# A minibinder for an HPt domain-containing protein

The target was an HPt domain-containing protein from the Bacteroidota/Chlorobiota group.

Target sequence: MKIPDDPFVQELLPEFIDTWMDDLQNNMPKYLESKNSTELYRLAHTLKGSCLQFGLDEIAAKGIELMEYAKNEEWSKANEIANSLLGLFKNAKDFLIEKGLYEIE

Starting binder sequence: HLTEEEQEKLAQKLVLIAILKILKKVQGVPPEDVSDEELEESIDEEADKNGINEKLREAAKKEFIDWYKENIL

Predicted starting complex, target first:
Amino acid sequence: MKIPDDPFVQELLPEFIDTWMDDLQNNMPKYLESKNSTELYRLAHTLKGSCLQFGLDEIAAKGIELMEYAKNEEWSKANEIANSLLGLFKNAKDFLIEKGLYEIE
Amino acid sequence: HLTEEEQEKLAQKLVLIAILKILKKVQGVPPEDVSDEELEESIDEEADKNGINEKLREAAKKEFIDWYKENIL
């Protein structure tokens, strides 16, 4: 996955990634379990928009797919995307850690 | 003194920081209930901490509000 090399973006990416991973672990499963298409669509739309701003284009593309699946209530496909999203963010986090860009005190 | 290019990059940084703040806020608040004034405050709080001039913060406010309307609402 391509990670932007802009220093200002890289400074903020750890918090951005952690914020999304928390939401994907704590809130998205609730929307999937309750089949809340409105909230899932909103989550996916925000994911796409924020990831484009932070340069995480691969994850933004998954957000676009999830928007469609939520809108059309294709729950099997929505669950498949949701299961992959946390892994994509973890891959980005691991990349930043390996490059010394993710600061662990 | 920042160049015009450096000012643009700093304004973008303010917008990114505001996006992070708002992502946390909308977990507990419907996004349509966040006023334009609250969005501007997210920029102003960070701009105040860093002594950012008014021209730059106004540009960041416009960009952030436009982004919010396009990507959250």

All structures and effects described here were computational predictions, and none was tested by experiment.

## The first helix against the target's Leu12 and Phe54

Applied to the starting binder, K9R, L16M, I19P and E70L were predicted to be severely detrimental to binding. In the binder's first helix, Leu16 and Ile19 had rested against the target's Gln53 and Phe54, and Lys9 against its Phe8; in the third, Glu70 had made a backbone hydrogen bond to target His45. The mutant could not be placed reliably on the target. Proline, which interrupts a helix's hydrogen bonding, was the likeliest cause, although it was not tried alone. The starting binder remained the current lead.

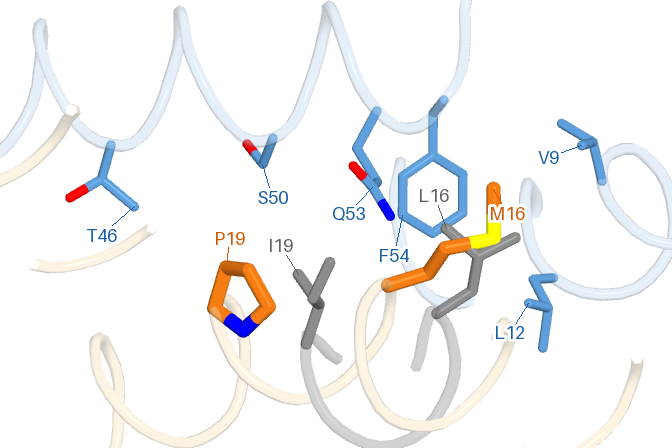
L16M and I19P beside target Val9, Leu12, Gln53 and Phe54, with old side chains in gray, new ones in orange and target residues in blue. In every panel, a dashed line is a polar contact in that particular model; a bond that most other predictions lack is treated as absent in the text.

With L16I and L20F, predicted affinity was greatly diminished relative to the current lead. Both binder leucines had touched the target's Leu12 and Phe54, and Leu20 also reached its Glu15 and Phe16. No dependable model of the complex emerged. Since both replacements were hydrophobic, shape probably mattered: isoleucine branches next to the backbone, and phenylalanine needs more room.

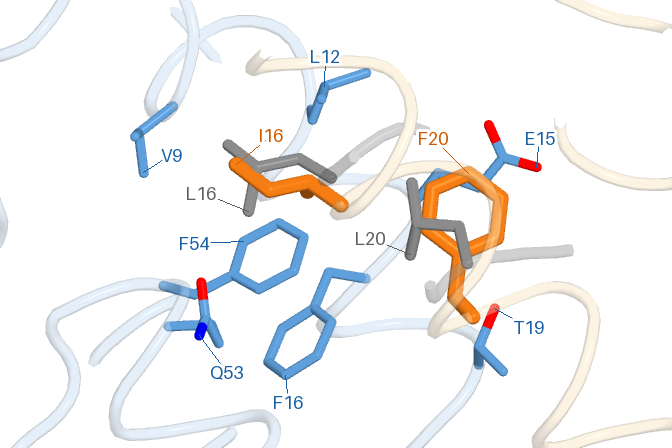
L20F and L16I with target Leu12, Glu15, Phe16, Gln53 and Phe54.

When L16M and I17Y were made, modelled binding stayed about level, and neither was kept. Binder Met16 still met the target's Leu12 and Phe54 but exchanged Gln53 for Val9, while Tyr17 lay against target Leu12 as isoleucine had. Flexible, unbranched methionine seemed able to adapt to this nonpolar patch.

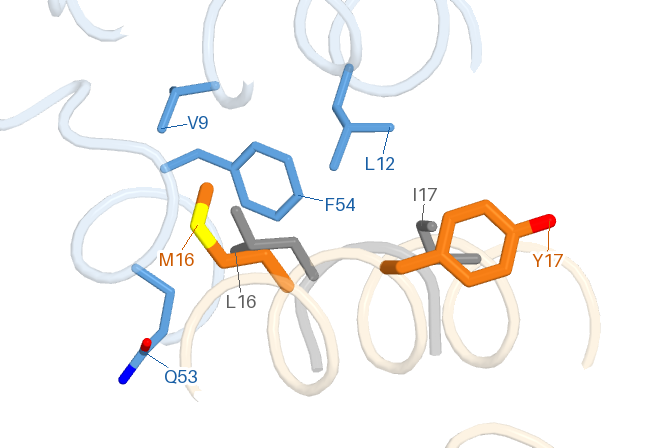
L16M and I17Y with target Val9, Leu12, Gln53 and Phe54.

Following I17K and L73M, the complex was predicted to hold together as before, so the current lead stood. Binder Lys17 preserved the contact with target Leu12, presumably through the hydrocarbon part of its side chain. The binder's terminal Leu73 had only grazed target His45, and methionine found no lasting partner. Neither position appeared demanding.

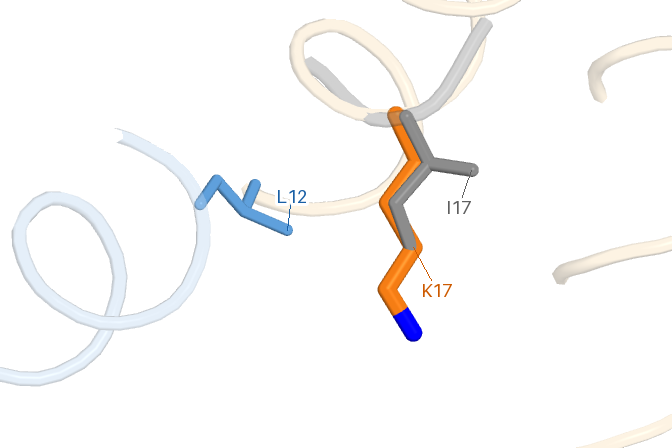
I17K beside target Leu12.

The next mutant combined I19T, L20V, P31W and E70S, which worsened predicted binding and were discarded. Binder Thr19 hydrogen-bonded to target Gln53 and still touched Phe54, but the shorter Val20 no longer reached target Leu12. In the binder's loop, Trp31 kept proline's contact with target Arg42 and added Thr46, while Ser70 retained the backbone bond to target His45. Thinner hydrophobic cover at positions 19 and 20 was a plausible explanation, though the replacements were not separated.

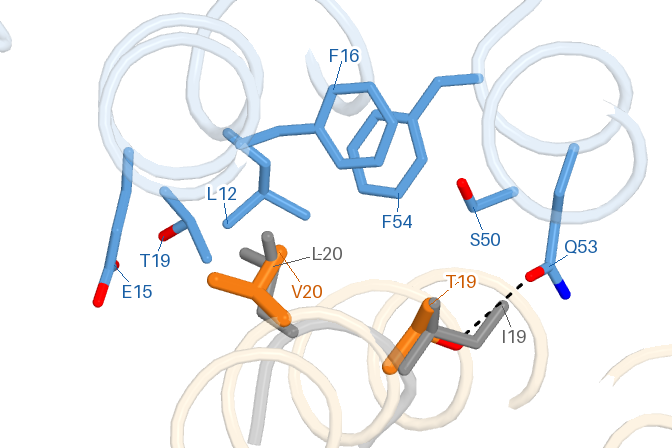
L20V and I19T with target Leu12, Glu15, Phe16, Gln53 and Phe54.

Introduced together, I19F, L20G, Q27S and E58K gave a computed affinity that was badly compromised, and all were dropped. No bound arrangement could be trusted. Binder Gln27 had merely brushed the target's Thr19 and Asp23, and Glu58 had no stable partner, so suspicion fell on positions 19 and 20. Glycine removed a central side chain and tends to destabilize helices, while phenylalanine may have crowded target Phe54.

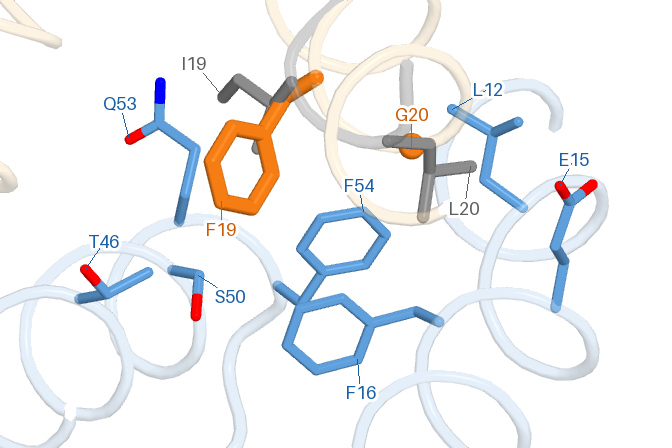
I19F and L20G with target Leu12, Phe16, Ser50, Gln53 and Phe54.

## The end of the first helix and the third helix

Applied to the current lead, I22L and G28K were predicted to be neutral for binding and were not retained. Both lay toward the end of the binder's first helix, and neither position engaged the target consistently before or after replacement.

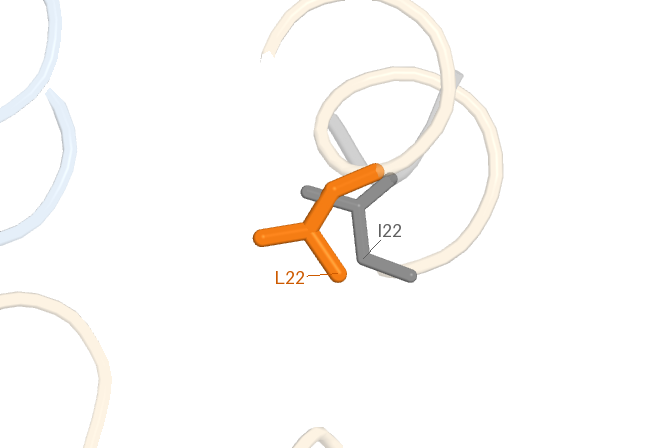
I22L in the binder, with no target residue near enough to be drawn.

For I19P, K24E, V26L and N71D, predicted affinity fell far below that of the current lead, which stayed in place. Binder Lys24 had formed a salt bridge with target Glu15, Asn71 had lain against target Gly49, and Val26 had made no regular contact. The mutant's position on the target was too uncertain to interpret. Proline again interrupted the first helix, and Glu24 may also have repelled the target's Glu15.

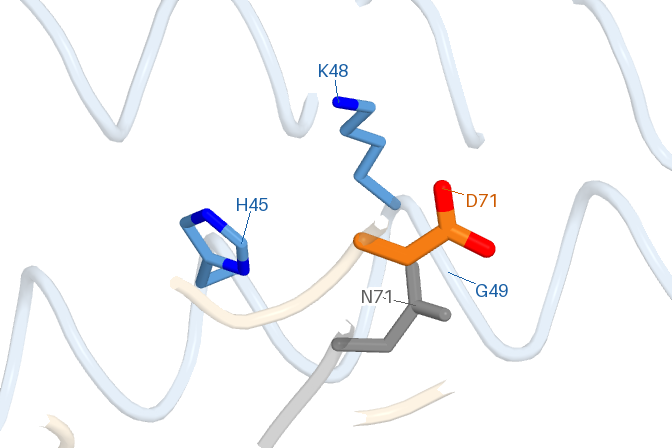
N71D with target His45, Lys48 and Gly49.

With W67S and E70Q, modelled binding went down, and the mutant was set aside. Trp67, in the binder's third helix, had covered the target's Gly49, Ser50 and Gln53 and hydrogen-bonded to the Gly49 backbone. Serine only skimmed Gln53, and binder Gln70 kept just a glancing contact with target His45. A new backbone hydrogen bond from binder Ile72 to target Thr46 did not compensate. Glycine leaves a shallow space on a helix surface that suits a broad ring, so losing tryptophan probably contributed.

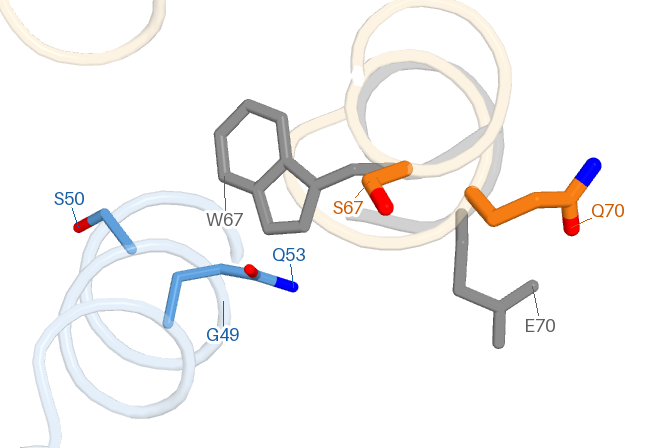
W67S and E70Q with target Gly49, Ser50 and Gln53.

## Polar contacts and neighbouring hydrophobic patches

After K13E and N71K, the complex was expected to be about as stable as before, and neither was carried forward. Reversing the charge at binder position 13 removed a salt bridge to target Glu11 but preserved contact with Phe8. Binder Lys71 traded contact with target Gly49 for a backbone hydrogen bond to His45, and binder Trp67 lost its hydrogen bond to Gly49. These polar links seemed dispensable or readily offset.

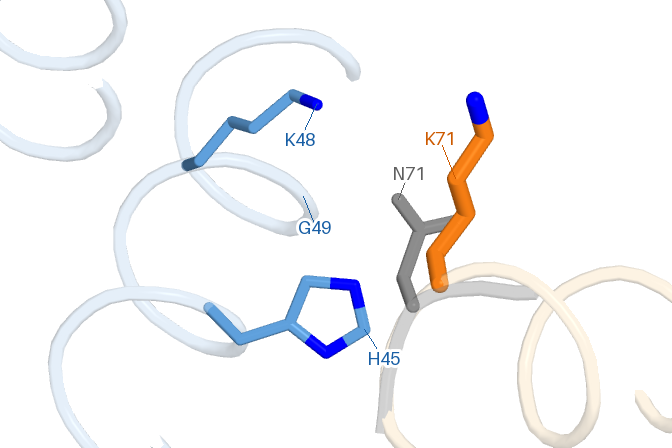
N71K with target His45, Lys48 and Gly49.

Another mutant paired K9W with K24H, which left predicted binding much the same and the current lead unchanged. Binder Trp9 leaned on target Phe8 as lysine had. His24 replaced the salt bridge with hydrogen bonds to the target's Glu15 and Thr19, and binder Lys13 gained a salt bridge to target Asp6. The binder's Trp67 again lost its hydrogen bond without evident cost, suggesting that its ring surface mattered more.

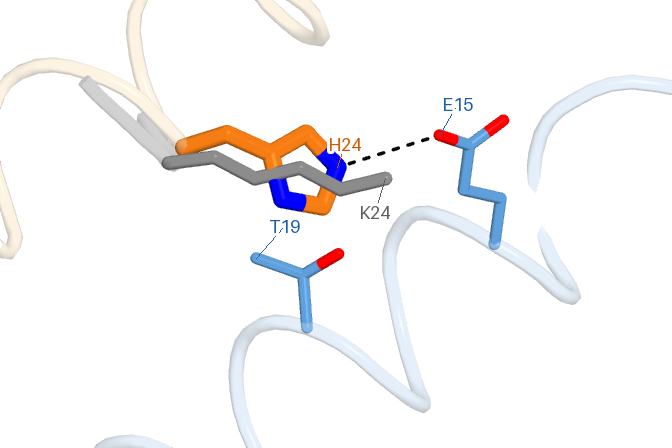
K24H with target Glu15 and Thr19.

Introduced into the binder, L23I and W67H gave a reduced predicted affinity and were rejected. Ile23 kept leucine's contacts with the target's Phe16, Trp20 and Ser50, whereas His67 held no persistent contact. Nearby, binder Asn71 and Ile72 lost their hold on target Gly49 and Thr46, although binder Leu16, Ile19 and Tyr68 gained contacts. The pattern suggested that the smaller ring anchored the third helix poorly.

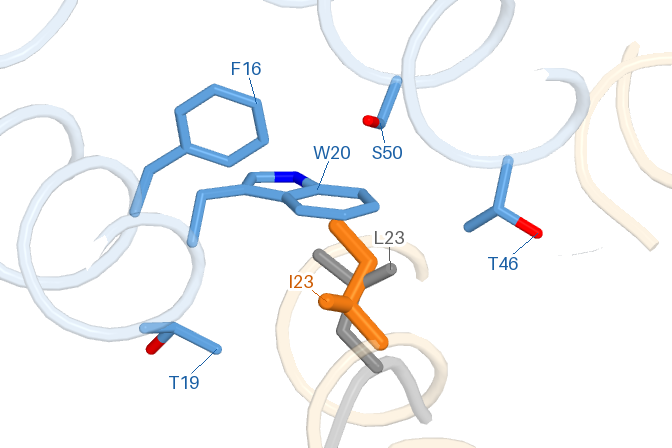
L23I with target Phe16, Thr19, Trp20, Thr46 and Ser50.

Applied as a pair, K24M and P31I were predicted to be highly detrimental to binding and were abandoned. The mutant yielded no credible bound structure. Methionine could form neither lysine's salt bridge nor histidine's hydrogen bond to target Glu15, and removing proline may have reshaped the binder loop that met target Arg42. The known contacts did not fully explain so large a loss.

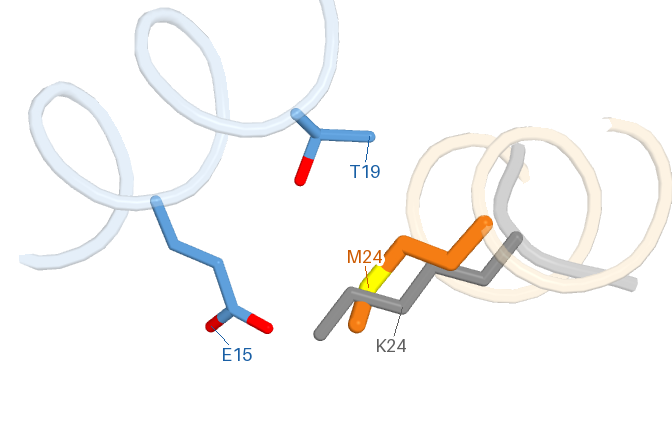
K24M with target Glu15 and Thr19.

With L16R and L23I, predicted affinity remained near that of the current lead, which was kept. Binder Arg16 lay along the target's Val9 and Phe54 and hydrogen-bonded to its Gln53 backbone, the long stem apparently standing in for leucine. Ile23 still met target Phe16 and Trp20, now with Thr19 and Thr46 instead of Ser50. Its tolerance here pointed further to W67H as the cause of the earlier decline.

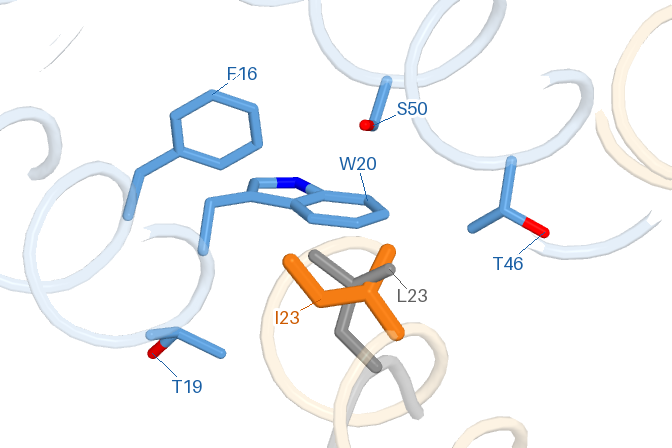
L23I beside target Phe16, Thr19, Trp20, Thr46 and Ser50.

When K13F and V26I were made, modelled binding went up, and this mutant became the current lead. Binder Phe13 gave up the salt bridge to target Glu11 and nestled against Phe8, Glu11 and Leu12. Ile26 lightly touched target Thr46, and binder Leu16 gained contact with target Val9. An aromatic ring plausibly suited this largely nonpolar patch better than either charge had, although V26I may have shared in the gain.

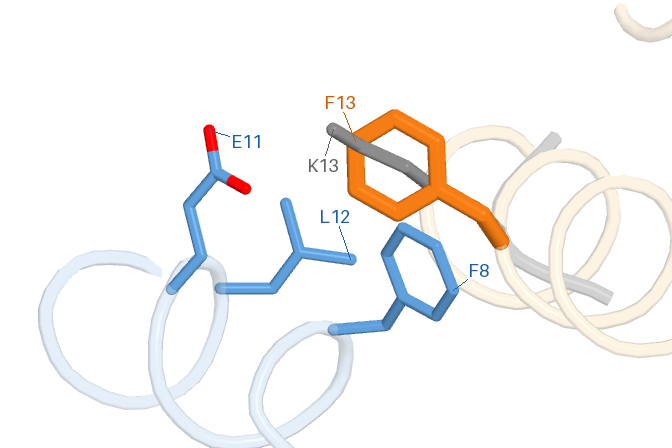
K13F with target Phe8, Glu11 and Leu12.

## The rim of the interface and the scaffold behind it

Owing to Q27K and I72V, the complex was predicted to strengthen, and both joined the current lead. Where binder Gln27 had scarcely reached the target, Lys27 formed a salt bridge with its Asp22. Val72 only brushed target Arg42 and Thr46, giving up isoleucine's firmer contact with the latter, but binder Asn71 gained a backbone hydrogen bond to that threonine. The binder's Phe13, Leu16 and Leu23 lost contact with target Glu11, Val9 and Ser50, respectively. The new charge pair and hydrogen bond apparently outweighed these losses.

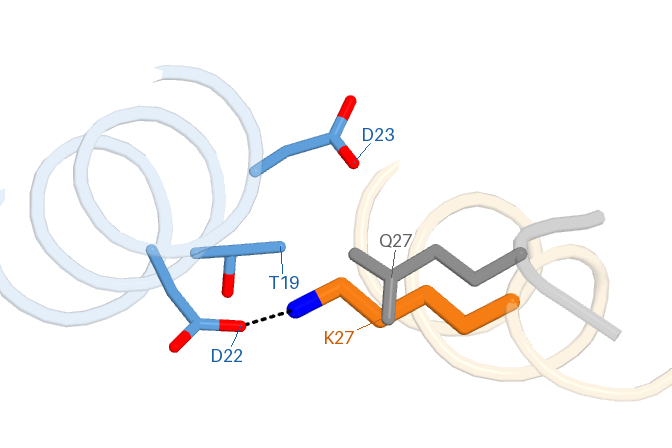
Q27K with target Thr19, Asp22 and Asp23.

The next mutant carried D36E and L56I, which improved predicted binding and were kept. These positions, in the binder's second and third helices, had no sustained contact with the target in either form. Binder Leu16 regained target Val9, but the contacts offered no direct explanation.

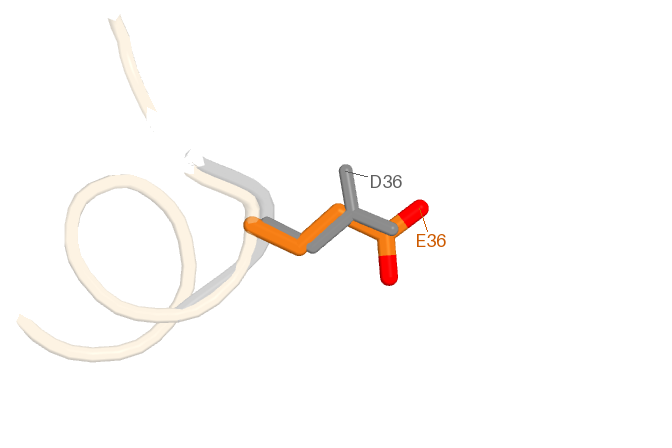
D36E in the binder, with no target residue close enough to be shown.

Introduced into the current lead, G28I, N50L, E63K and Y68F gave an improved computed affinity and were adopted. Binder Glu63 had grazed target Gln53, but none of the new residues, spread over all three helices, engaged the target steadily. Better internal packing or helix stability was conceivable, but the contacts did not account for the gain.

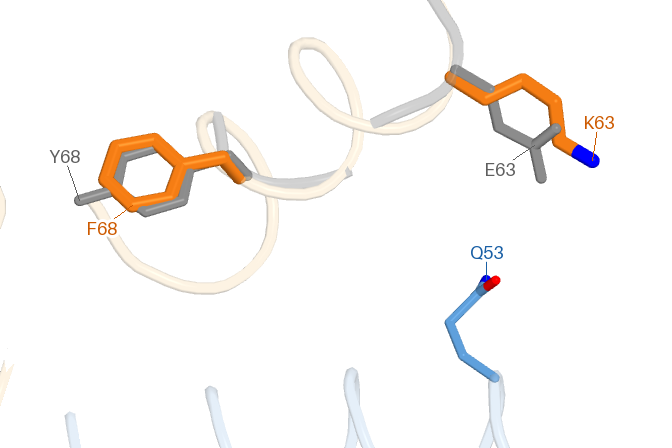
E63K and Y68F with target Gln53.

## The interface as a whole

That mutant was the best design overall, with predicted binding far better than that of the starting binder. It carried K13F, V26I, Q27K, G28I, D36E, N50L, L56I, E63K, Y68F and I72V.

Final binder sequence: HLTEEEQEKLAQFLVLIAILKILKKIKIVPPEDVSEEELEESIDEEADKLGINEKIREAAKKKFIDWFKENVL

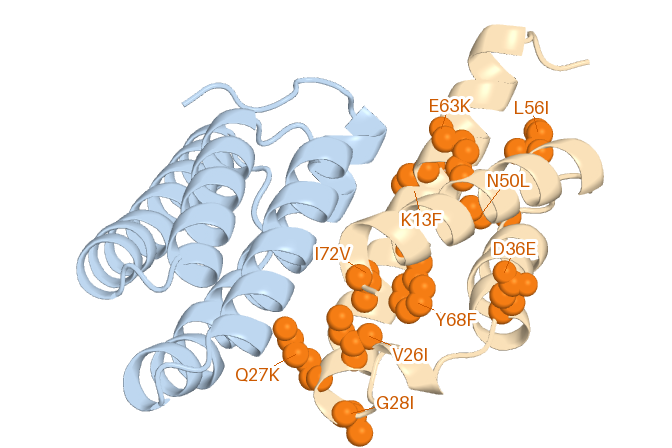
The whole final complex, with the target in pale blue, the binder in pale orange and side chains that differ from the start as orange spheres.

The predictions favored a hydrophobic stripe along the binder's first helix: Phe13 against target Phe8 and Leu12, Leu16, Ile19 and Leu20 around target Phe54, and Leu23 against target Phe16 and Trp20. Position 16 also accepted long, flexible side chains, and position 23 accepted isoleucine; positions 9 and 17 were permissive. On the third helix, the models preferred the broad ring of Trp67 over target Gly49, Ser50 and Gln53, with backbone hydrogen bonds from binder positions 70 and 71 to target His45 and Thr46.

Around this core, they favored a positive or hydrogen-bonding side chain at position 24, facing target Glu15, and lysine at 27, which paired with target Asp22 at first and Asp23 in the final model. Binder Gln12 hydrogen-bonded to target Gln53, and binder Glu32 formed a salt bridge with target Arg42, though neither was varied.

The predictions argued against proline within the first helix, a smaller residue at 67, and replacing Ile19, Leu20 or Pro31. Every mutant with such a change was predicted to bind less well, although each carried other replacements too.